A phenylalanine on a strand near the target's N terminus lies at the heart of this site, beside two helices rich in lysine and glutamate. The target is the addiction module toxin RelE from an unclassified Methanosphaera.

Target sequence: MYRTTFKEGFLEDTKKIKDKKSQENLKKKIEEIATILEFSPNHFKPLKKPLQGYSRVHVNDSFVLIFRVYSDDKTVDFVKYAHHDEAY

Starting minibinder, 93 residues: SLFEELRALAEDLKELVKEIAESEEEEEMLEFAIRALERMARRIRRKIASGGDASEEIEEFREHLEILFRFLRKHYPDFVEEFRRRRRRRRRQ

This is the structural model for those sequences.
């Protein structure tokens, strides 16, 4: 699977997670993304402005996980986990 | 070896995180982030073992370690001193 890296802001976001199920779902989604990228580096379409170059998936109902794929390095960088109303 | 040093550093971080995390969920996410550093360390080992130059891989490890350290310093005021104490103890052994 792709190597996973985490921005400081992502770590801040995860500190706010207080229930075990949401935390487990997030970890599973991160591992799923990193695995999919090994087969399909372009699977996740990049967003438009203002998040140009980033990709987004839904997790835990109303939350989104924002990340950036560097296919040359086989690295995926996780930058934000937030409620979709605040993900901007 | 360099790999053994990086692996020991990651292990000391995992043990310290178990002591300072405020919840099981926080501990598990911090350990998840530390496991990413361990994967980087294994990549460094493989690069060196193949006779390659691991300078870029080492810089990547250092950069992501600094991100994690900044986060830990911010949220756990005694982190730096506790971590340095563990590293000093390991060196004496």
């Amino acid at each position: 699977m792709y190597r996973t890296t985490f921005k400081e802001g992502f770590l801040e976001d995860t500190k706010k997670i207080k229930d075990k199920k949401s935390q487990e779902n997030l970890k599973k989604k991160i591992e799923e993304i990193a695995t999919i990228l090994e087969f399909s580096p372009n699977h996740f379409k990049p967003l438009k402005k203002p998040l140009q170059g980033y990709s987004r998936v839904h997790v835990n109902d109303s939350f989104v996980l924002i990340f950036r794929v560097y296919s040359d390095d086989k690295t995926v960088d996780f930058v934000k986990y937030a409620h979709h109303d605040e993900a901007y | 070896s360099l790999f053994e040093e990086l692996r020991a550093l990651a292990e000391d971080l995992k043990e310290l995180v178990k002591e300072i995390a405020e919840s099981e969920e926080e501990e598990e996410m911090l350990e998840f982030a530390i496991r990413a550093l361990e994967r980087m360390a294994r990549r460094i080992r493989r690069k060196i073992a193949s006779g390659g130059d691991a300078s870029e891989e080492i810089e990547e490890f250092r950069e992501h370690l600094e991100i994690l350290f900044r986060f830990l310093r911010k949220h756990y005021p005694d982190f730096v001193e506790e971590f340095r104490r563990r590293r000093r103890r390991r060196r004496r052994q």

The binder meets the site mainly with its second and third helices. Every structure and verdict on binding here is a computed prediction about the interface, untested by experiment. Each mutant carries substitutions in the binder and is compared with the reference, the best design so far.

Problem: Lys74, on the binder's third helix, forms a salt bridge with target Glu12. What does K74R do?

Solution: It is predicted to weaken binding greatly, and the mutant has no reliable placement on the target. Since the charge is retained, arginine's longer reach and broader tip may be the difficulty.

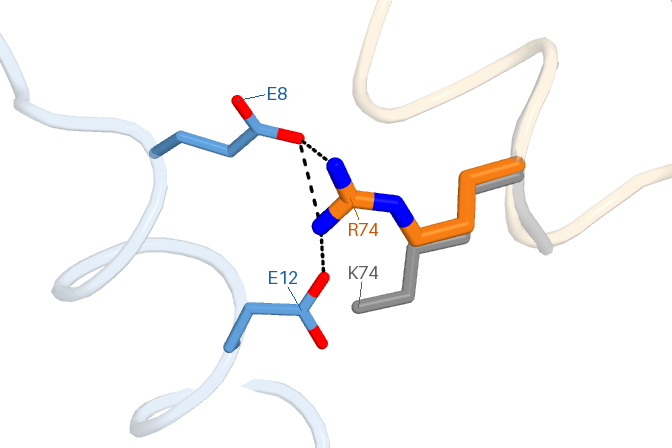
K74R near target Glu8 and Glu12, with the old side chain gray, the new one orange and target residues blue. Dashes in these pictures mark polar contacts in a single prediction; the discussion ignores those that don't recur across predictions.

Problem: Binder Ala36 just grazes target Thr4 and Phe6, while binder Arg70 pairs with target Glu8. How do A36I and R70E fare together?

Solution: Predicted binding is far weaker, with no dependable pose. Isoleucine may crowd the target strand, and glutamate may repel Glu8, but the two effects cannot be separated.

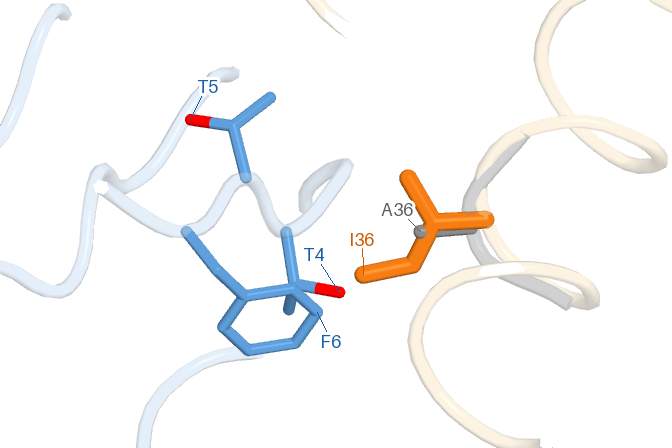
A36I overlaid on the reference pose, with target Thr4, Thr5 and Phe6.

Problem: Glu28, on the binder's second helix, makes salt bridges to target Lys20 and Lys27. What follows from E28F?

Solution: The substitution is predicted to weaken binding, leaving the binder's position uncertain. A bulky, uncharged ring probably suits this lysine-lined patch less well than an acid does.

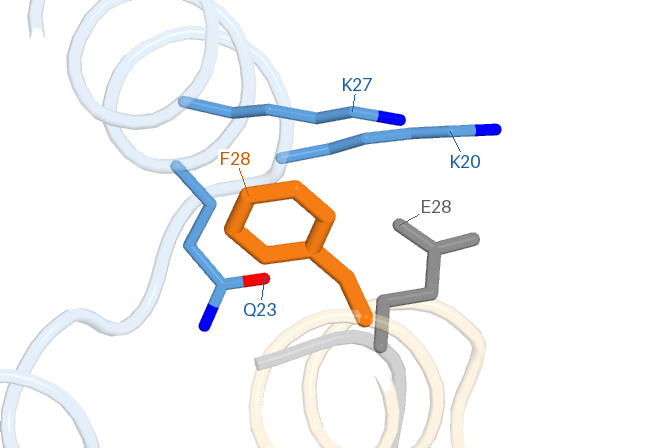
E28F beside target Lys20, Gln23 and Lys27.

Problem: His64, on the binder's third helix, rests against target Thr5. What should we expect of H64L?

Solution: Modelled binding weakens sharply, and no convincing complex emerges. A flat, polar ring may fit against this strand in a way that branched, nonpolar leucine cannot.

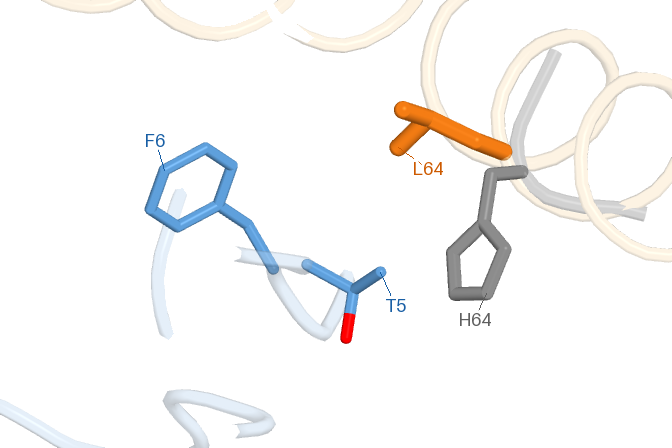
H64L overlaid on the reference pose, with target Thr5 and Phe6.

Problem: Glu26, on the binder's second helix, lies along target Lys15 and pairs with its charge. What happens with E26L?

Solution: This is predicted to weaken binding severely, and the pose becomes unreliable. Leucine could still touch the lysine's carbon chain, so the missing charge is the likelier cause.

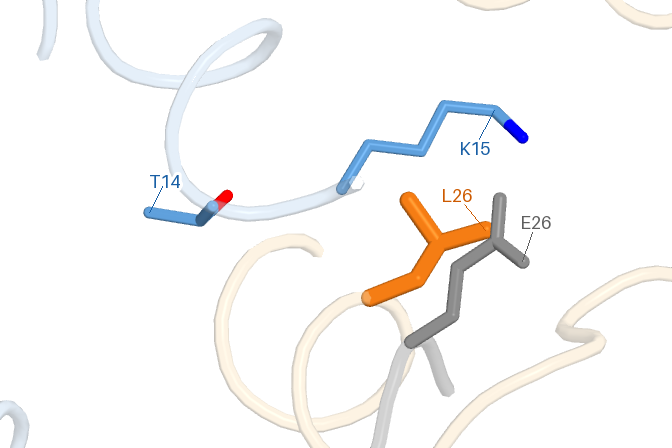
E26L overlaid on the reference pose, with target Thr14 and Lys15.

Problem: Binder Phe71 reaches from the third helix to cover Leu11, Glu12 and Lys15 on a target helix. How does F71V compare?

Solution: Binding is predicted to be much weaker, with no trustworthy placement. Valine is probably too short to span the surface that the ring covers.

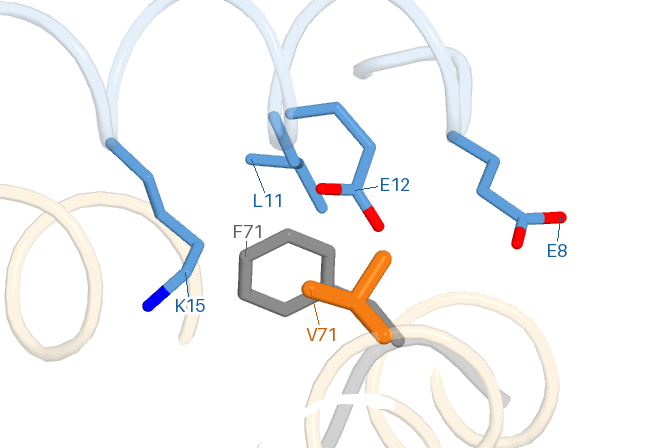
F71V facing target Glu8, Leu11, Glu12 and Lys15.

Problem: Binder Glu26 pairs with target Lys15, and binder Ile67 leans on target Glu8. What comes of E26F with I67L?

Solution: The pair is predicted to weaken binding greatly, and the model settles on no clear pose. Losing the acid could suffice, as E26L suggests, so the effect of I67L remains unknown.

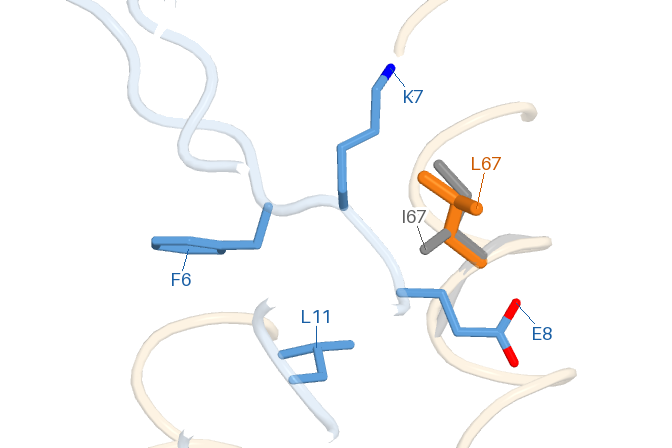
I67L overlaid on the reference pose, with target Phe6, Lys7, Glu8 and Leu11.

Problem: Binder Glu28 reaches both Lys20 and Lys27 of the target. What if E28D shortens it by one carbon?

Solution: Predicted binding is about the same, and the reference stays. Asp28 loses both salt bridges and sits near the like charge of target Glu24, so the contacts do not explain the tolerance. Perhaps a modestly sized acid is enough here, even without direct pairing.

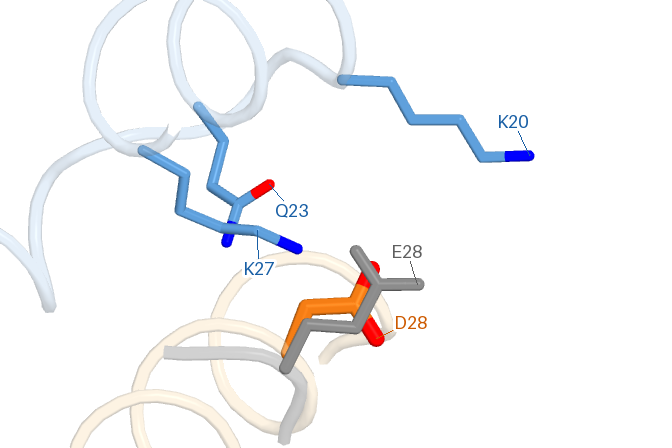
E28D beside target Lys20, Gln23 and Lys27.

Problem: Binder Glu25 touches target Asp19, Lys20 and Gln23 and hydrogen bonds to the Lys20 backbone, while binder Glu28 bridges to Lys20 and Lys27. What do E25D and E28W do together?

Solution: They are predicted to weaken binding, and the new contacts cannot be read reliably. Tryptophan may repeat the trouble seen with E28F, though the shorter Asp25 could also contribute.

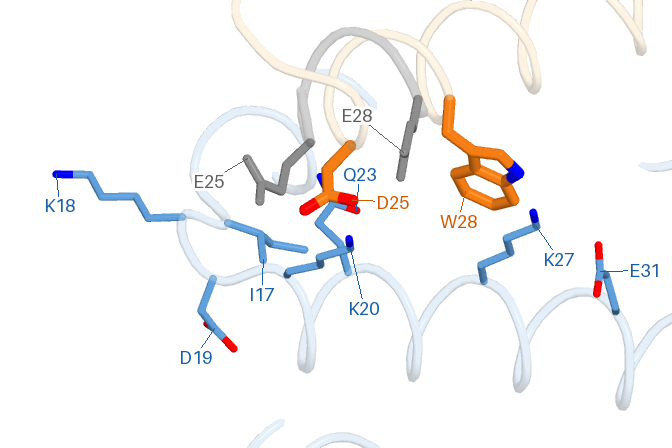
E25D and E28W with target residues including Asp19, Lys20, Gln23 and Lys27.

Problem: Return to binder Phe71, lying over target Leu11, Glu12 and Lys15. Where does F71L leave us?

Solution: With far weaker predicted binding and an uncertain pose. Leucine and valine are both hydrophobic, which suggests that this position needs the ring's size or flat face as well.

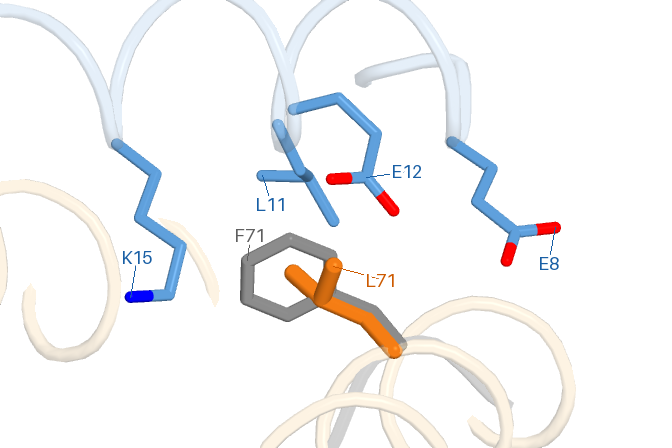
F71L overlaid on the reference pose, with target Glu8, Leu11, Glu12 and Lys15.

Problem: Phe32, on the binder's second helix, nestles among target Phe6, Lys27, Ile30 and Glu31. What is the effect of F32H?

Solution: Predicted binding hardly changes, and the reference is kept. The binder docks differently, however, with His32 against target Ile36 and His43. The similar result therefore does not show that histidine can fill the original, largely nonpolar pocket.

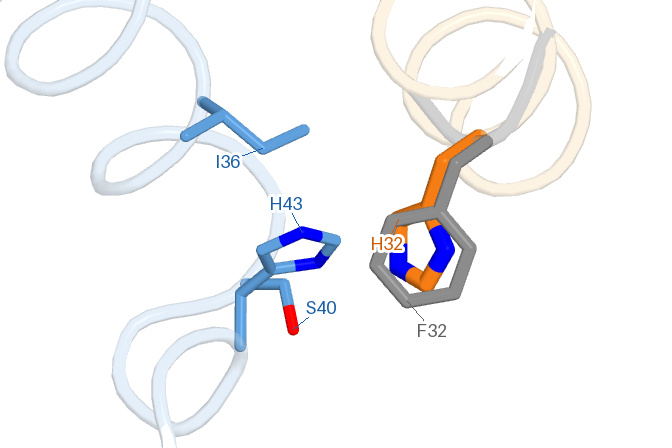
F32H with target Ile36, Ser40 and His43, the reference binder overlaid on the mutant's pose.

Problem: Binder Met29 lies against target Thr14, Gln23 and Lys27, and binder Phe71 against target Leu11, Glu12 and Lys15. How does M29Y fare alongside F71L?

Solution: The combination is predicted to weaken binding heavily and gives no credible pose. F71L does that alone, so we learn only that tyrosine fails to rescue it.

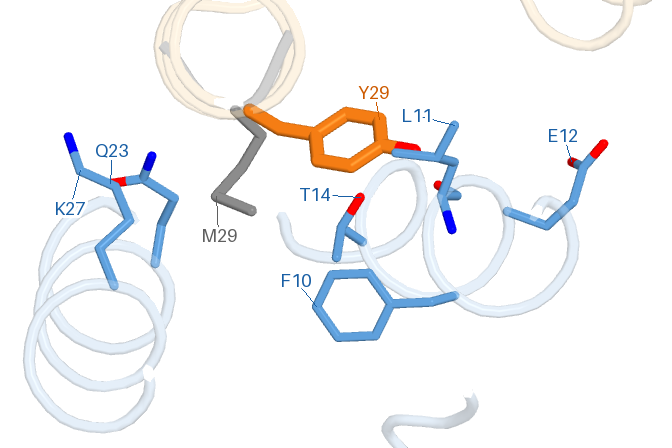
M29Y overlaid on the reference pose, with target residues including Thr14, Gln23 and Lys27.

Problem: Ile67, on the binder's third helix, contacts target Glu8. What does I67Y bring?

Solution: A steep drop in predicted binding, with no secure placement. The long phenol side chain may not fit where the target's strand gives way to a helix.

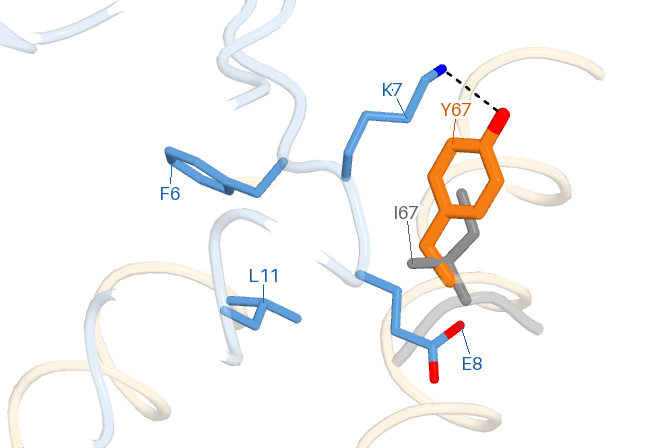
I67Y near target Phe6, Lys7, Glu8 and Leu11.

Problem: Ala33, on the binder's second helix, touches target Phe6, the central phenylalanine. What happens with A33V?

Solution: It is predicted to strengthen binding greatly, and this mutant becomes the reference. Val33 keeps the Phe6 contact and also reaches target Leu11. Two extra methyl groups probably fill a hydrophobic gap, outweighing the loss of the hydrogen bond from binder Glu25 to the target Lys20 backbone.

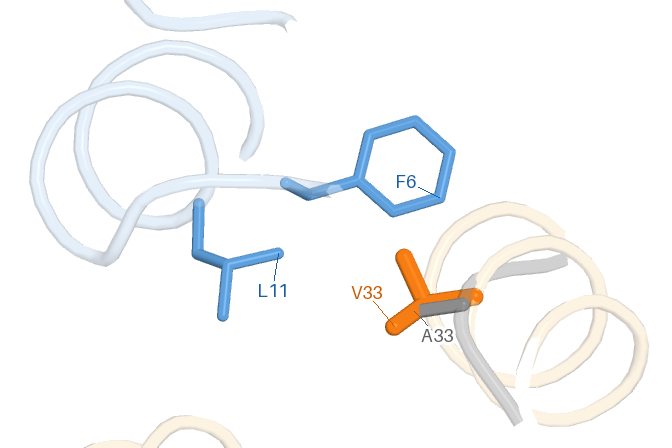
A33V with target Phe6 and Leu11.

Problem: Glu57, on the binder's third helix, has no lasting contact with the target. What does E57D do to the new reference?

Solution: Predicted binding is essentially unchanged, and the substitution is not kept. Asp57 also finds no steady partner, so shortening this acid presumably leaves the interface undisturbed.

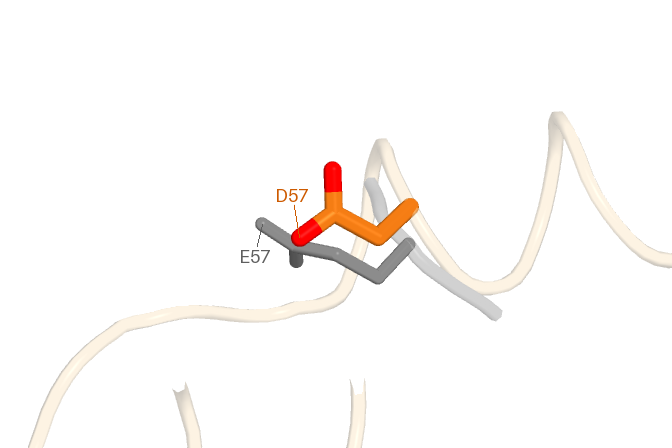
E57D, with no target residue near enough to be drawn.

Problem: Binder Glu26 and Arg70 lie against target Lys15 and Glu8 respectively, each forming a salt bridge. What results from E26I with R70Y?

Solution: Together they are predicted to weaken binding drastically, with no reliable pose even though Val33 is present. Removing both charge pairs is the likely cause, but the share of each is unknown.

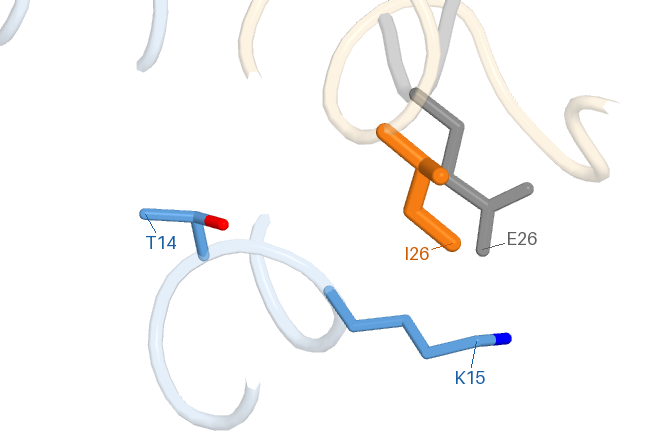
E26I overlaid on the reference pose, with target Thr14 and Lys15.

Problem: Glu22, in a binder loop, also forms a salt bridge with target Lys15. How does E22A turn out?

Solution: Modelled binding holds roughly level, and the reference stands. Ala22 makes no persistent contact. The loop's bridge may be dispensable because binder Glu26 is available to the same lysine.

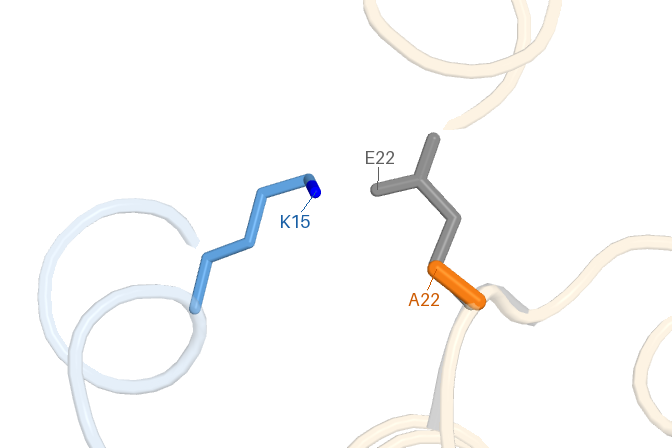
E22A near target Lys15.

Problem: On the binder's third helix, Glu60 pairs with target Arg3, while Glu63 has no regular target partner. What do E60I and E63R do together?

Solution: They are predicted to strengthen binding, and both join Val33 in the reference. Ile60 rests against Arg3, while Arg63 makes no steady contact. Elsewhere, binder Met40 now touches Arg3, binder Arg43 hydrogen bonds to the target Met1 backbone, and binder His64 meets target Phe6. Closer packing along the strand may more than repay the lost salt bridge, although neither substitution can be credited alone.

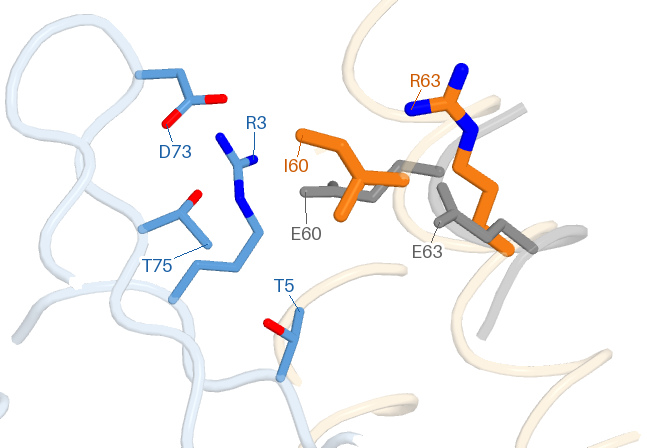
E60I and E63R with target Arg3, Thr5, Asp73 and Thr75.

Problem: Binder Met40 touches target Arg3 from the second helix, and Arg91, on the fourth, has no consistent target contact. What about M40Q with R91G?

Solution: Little change in binding is predicted, so neither is carried forward. Gln40 still lies against Arg3 and adds a hydrogen bond to the target Thr4 backbone. That bond may only offset the cost of taking an amide out of water.

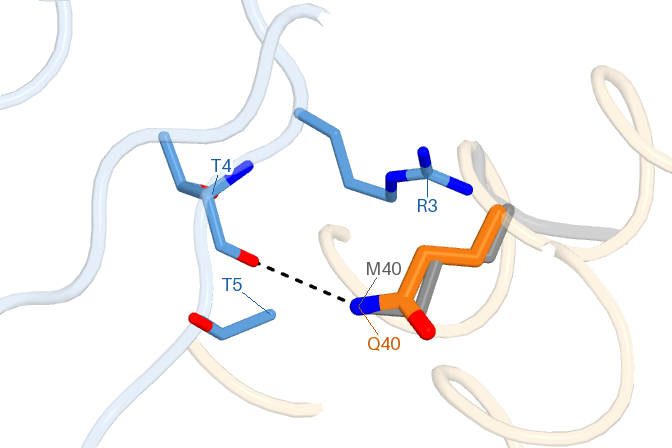
M40Q beside target Arg3, Thr4 and Thr5.

The best design overall carries A33V, E60I and E63R. Its interface is modelled with confidence, and it is predicted to bind far more strongly than the starting design.

Final sequence: SLFEELRALAEDLKELVKEIAESEEEEEMLEFVIRALERMARRIRRKIASGGDASEEIEIFRRHLEILFRFLRKHYPDFVEEFRRRRRRRRRQ

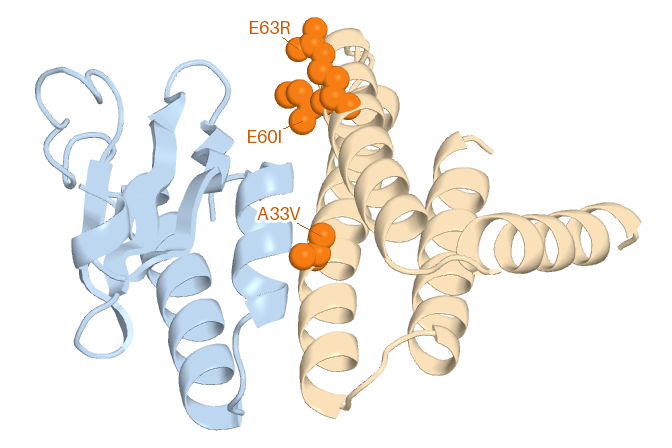
The whole final complex, with the target pale blue, the binder pale orange and the side chains that differ from the start as orange spheres.

What, then, does this target want from a binder? The predictions favor a closely fitted hydrophobic center around target Phe6 and Leu11, with valine at binder position 33 and phenylalanine at 71. Binder Met29, Phe32, His64 and Ile67 complete the packing, and Phe32 appears to help set the pose. Along the target strand, they favor Ile60 against target Arg3, in combination with binder Arg63.

Around that center, the predictions favor complementary charges: binder Glu26 for target Lys15, binder Lys74 for target Glu12, and either acid at binder position 28. Binder Arg70 seems worth keeping opposite target Glu8, though it is never changed alone. The loop's Glu22 is dispensable, and binder position 40 appears to accept glutamine as well as methionine.

The changes to avoid, by these predictions, are smaller aliphatic side chains at binder position 71, hydrophobic ones at 26, aromatic rings at 28, tyrosine at 67, leucine at 64 and arginine at 74. As positions 71 and 74 suggest, preserving a residue's chemical class may not be enough when its shape changes.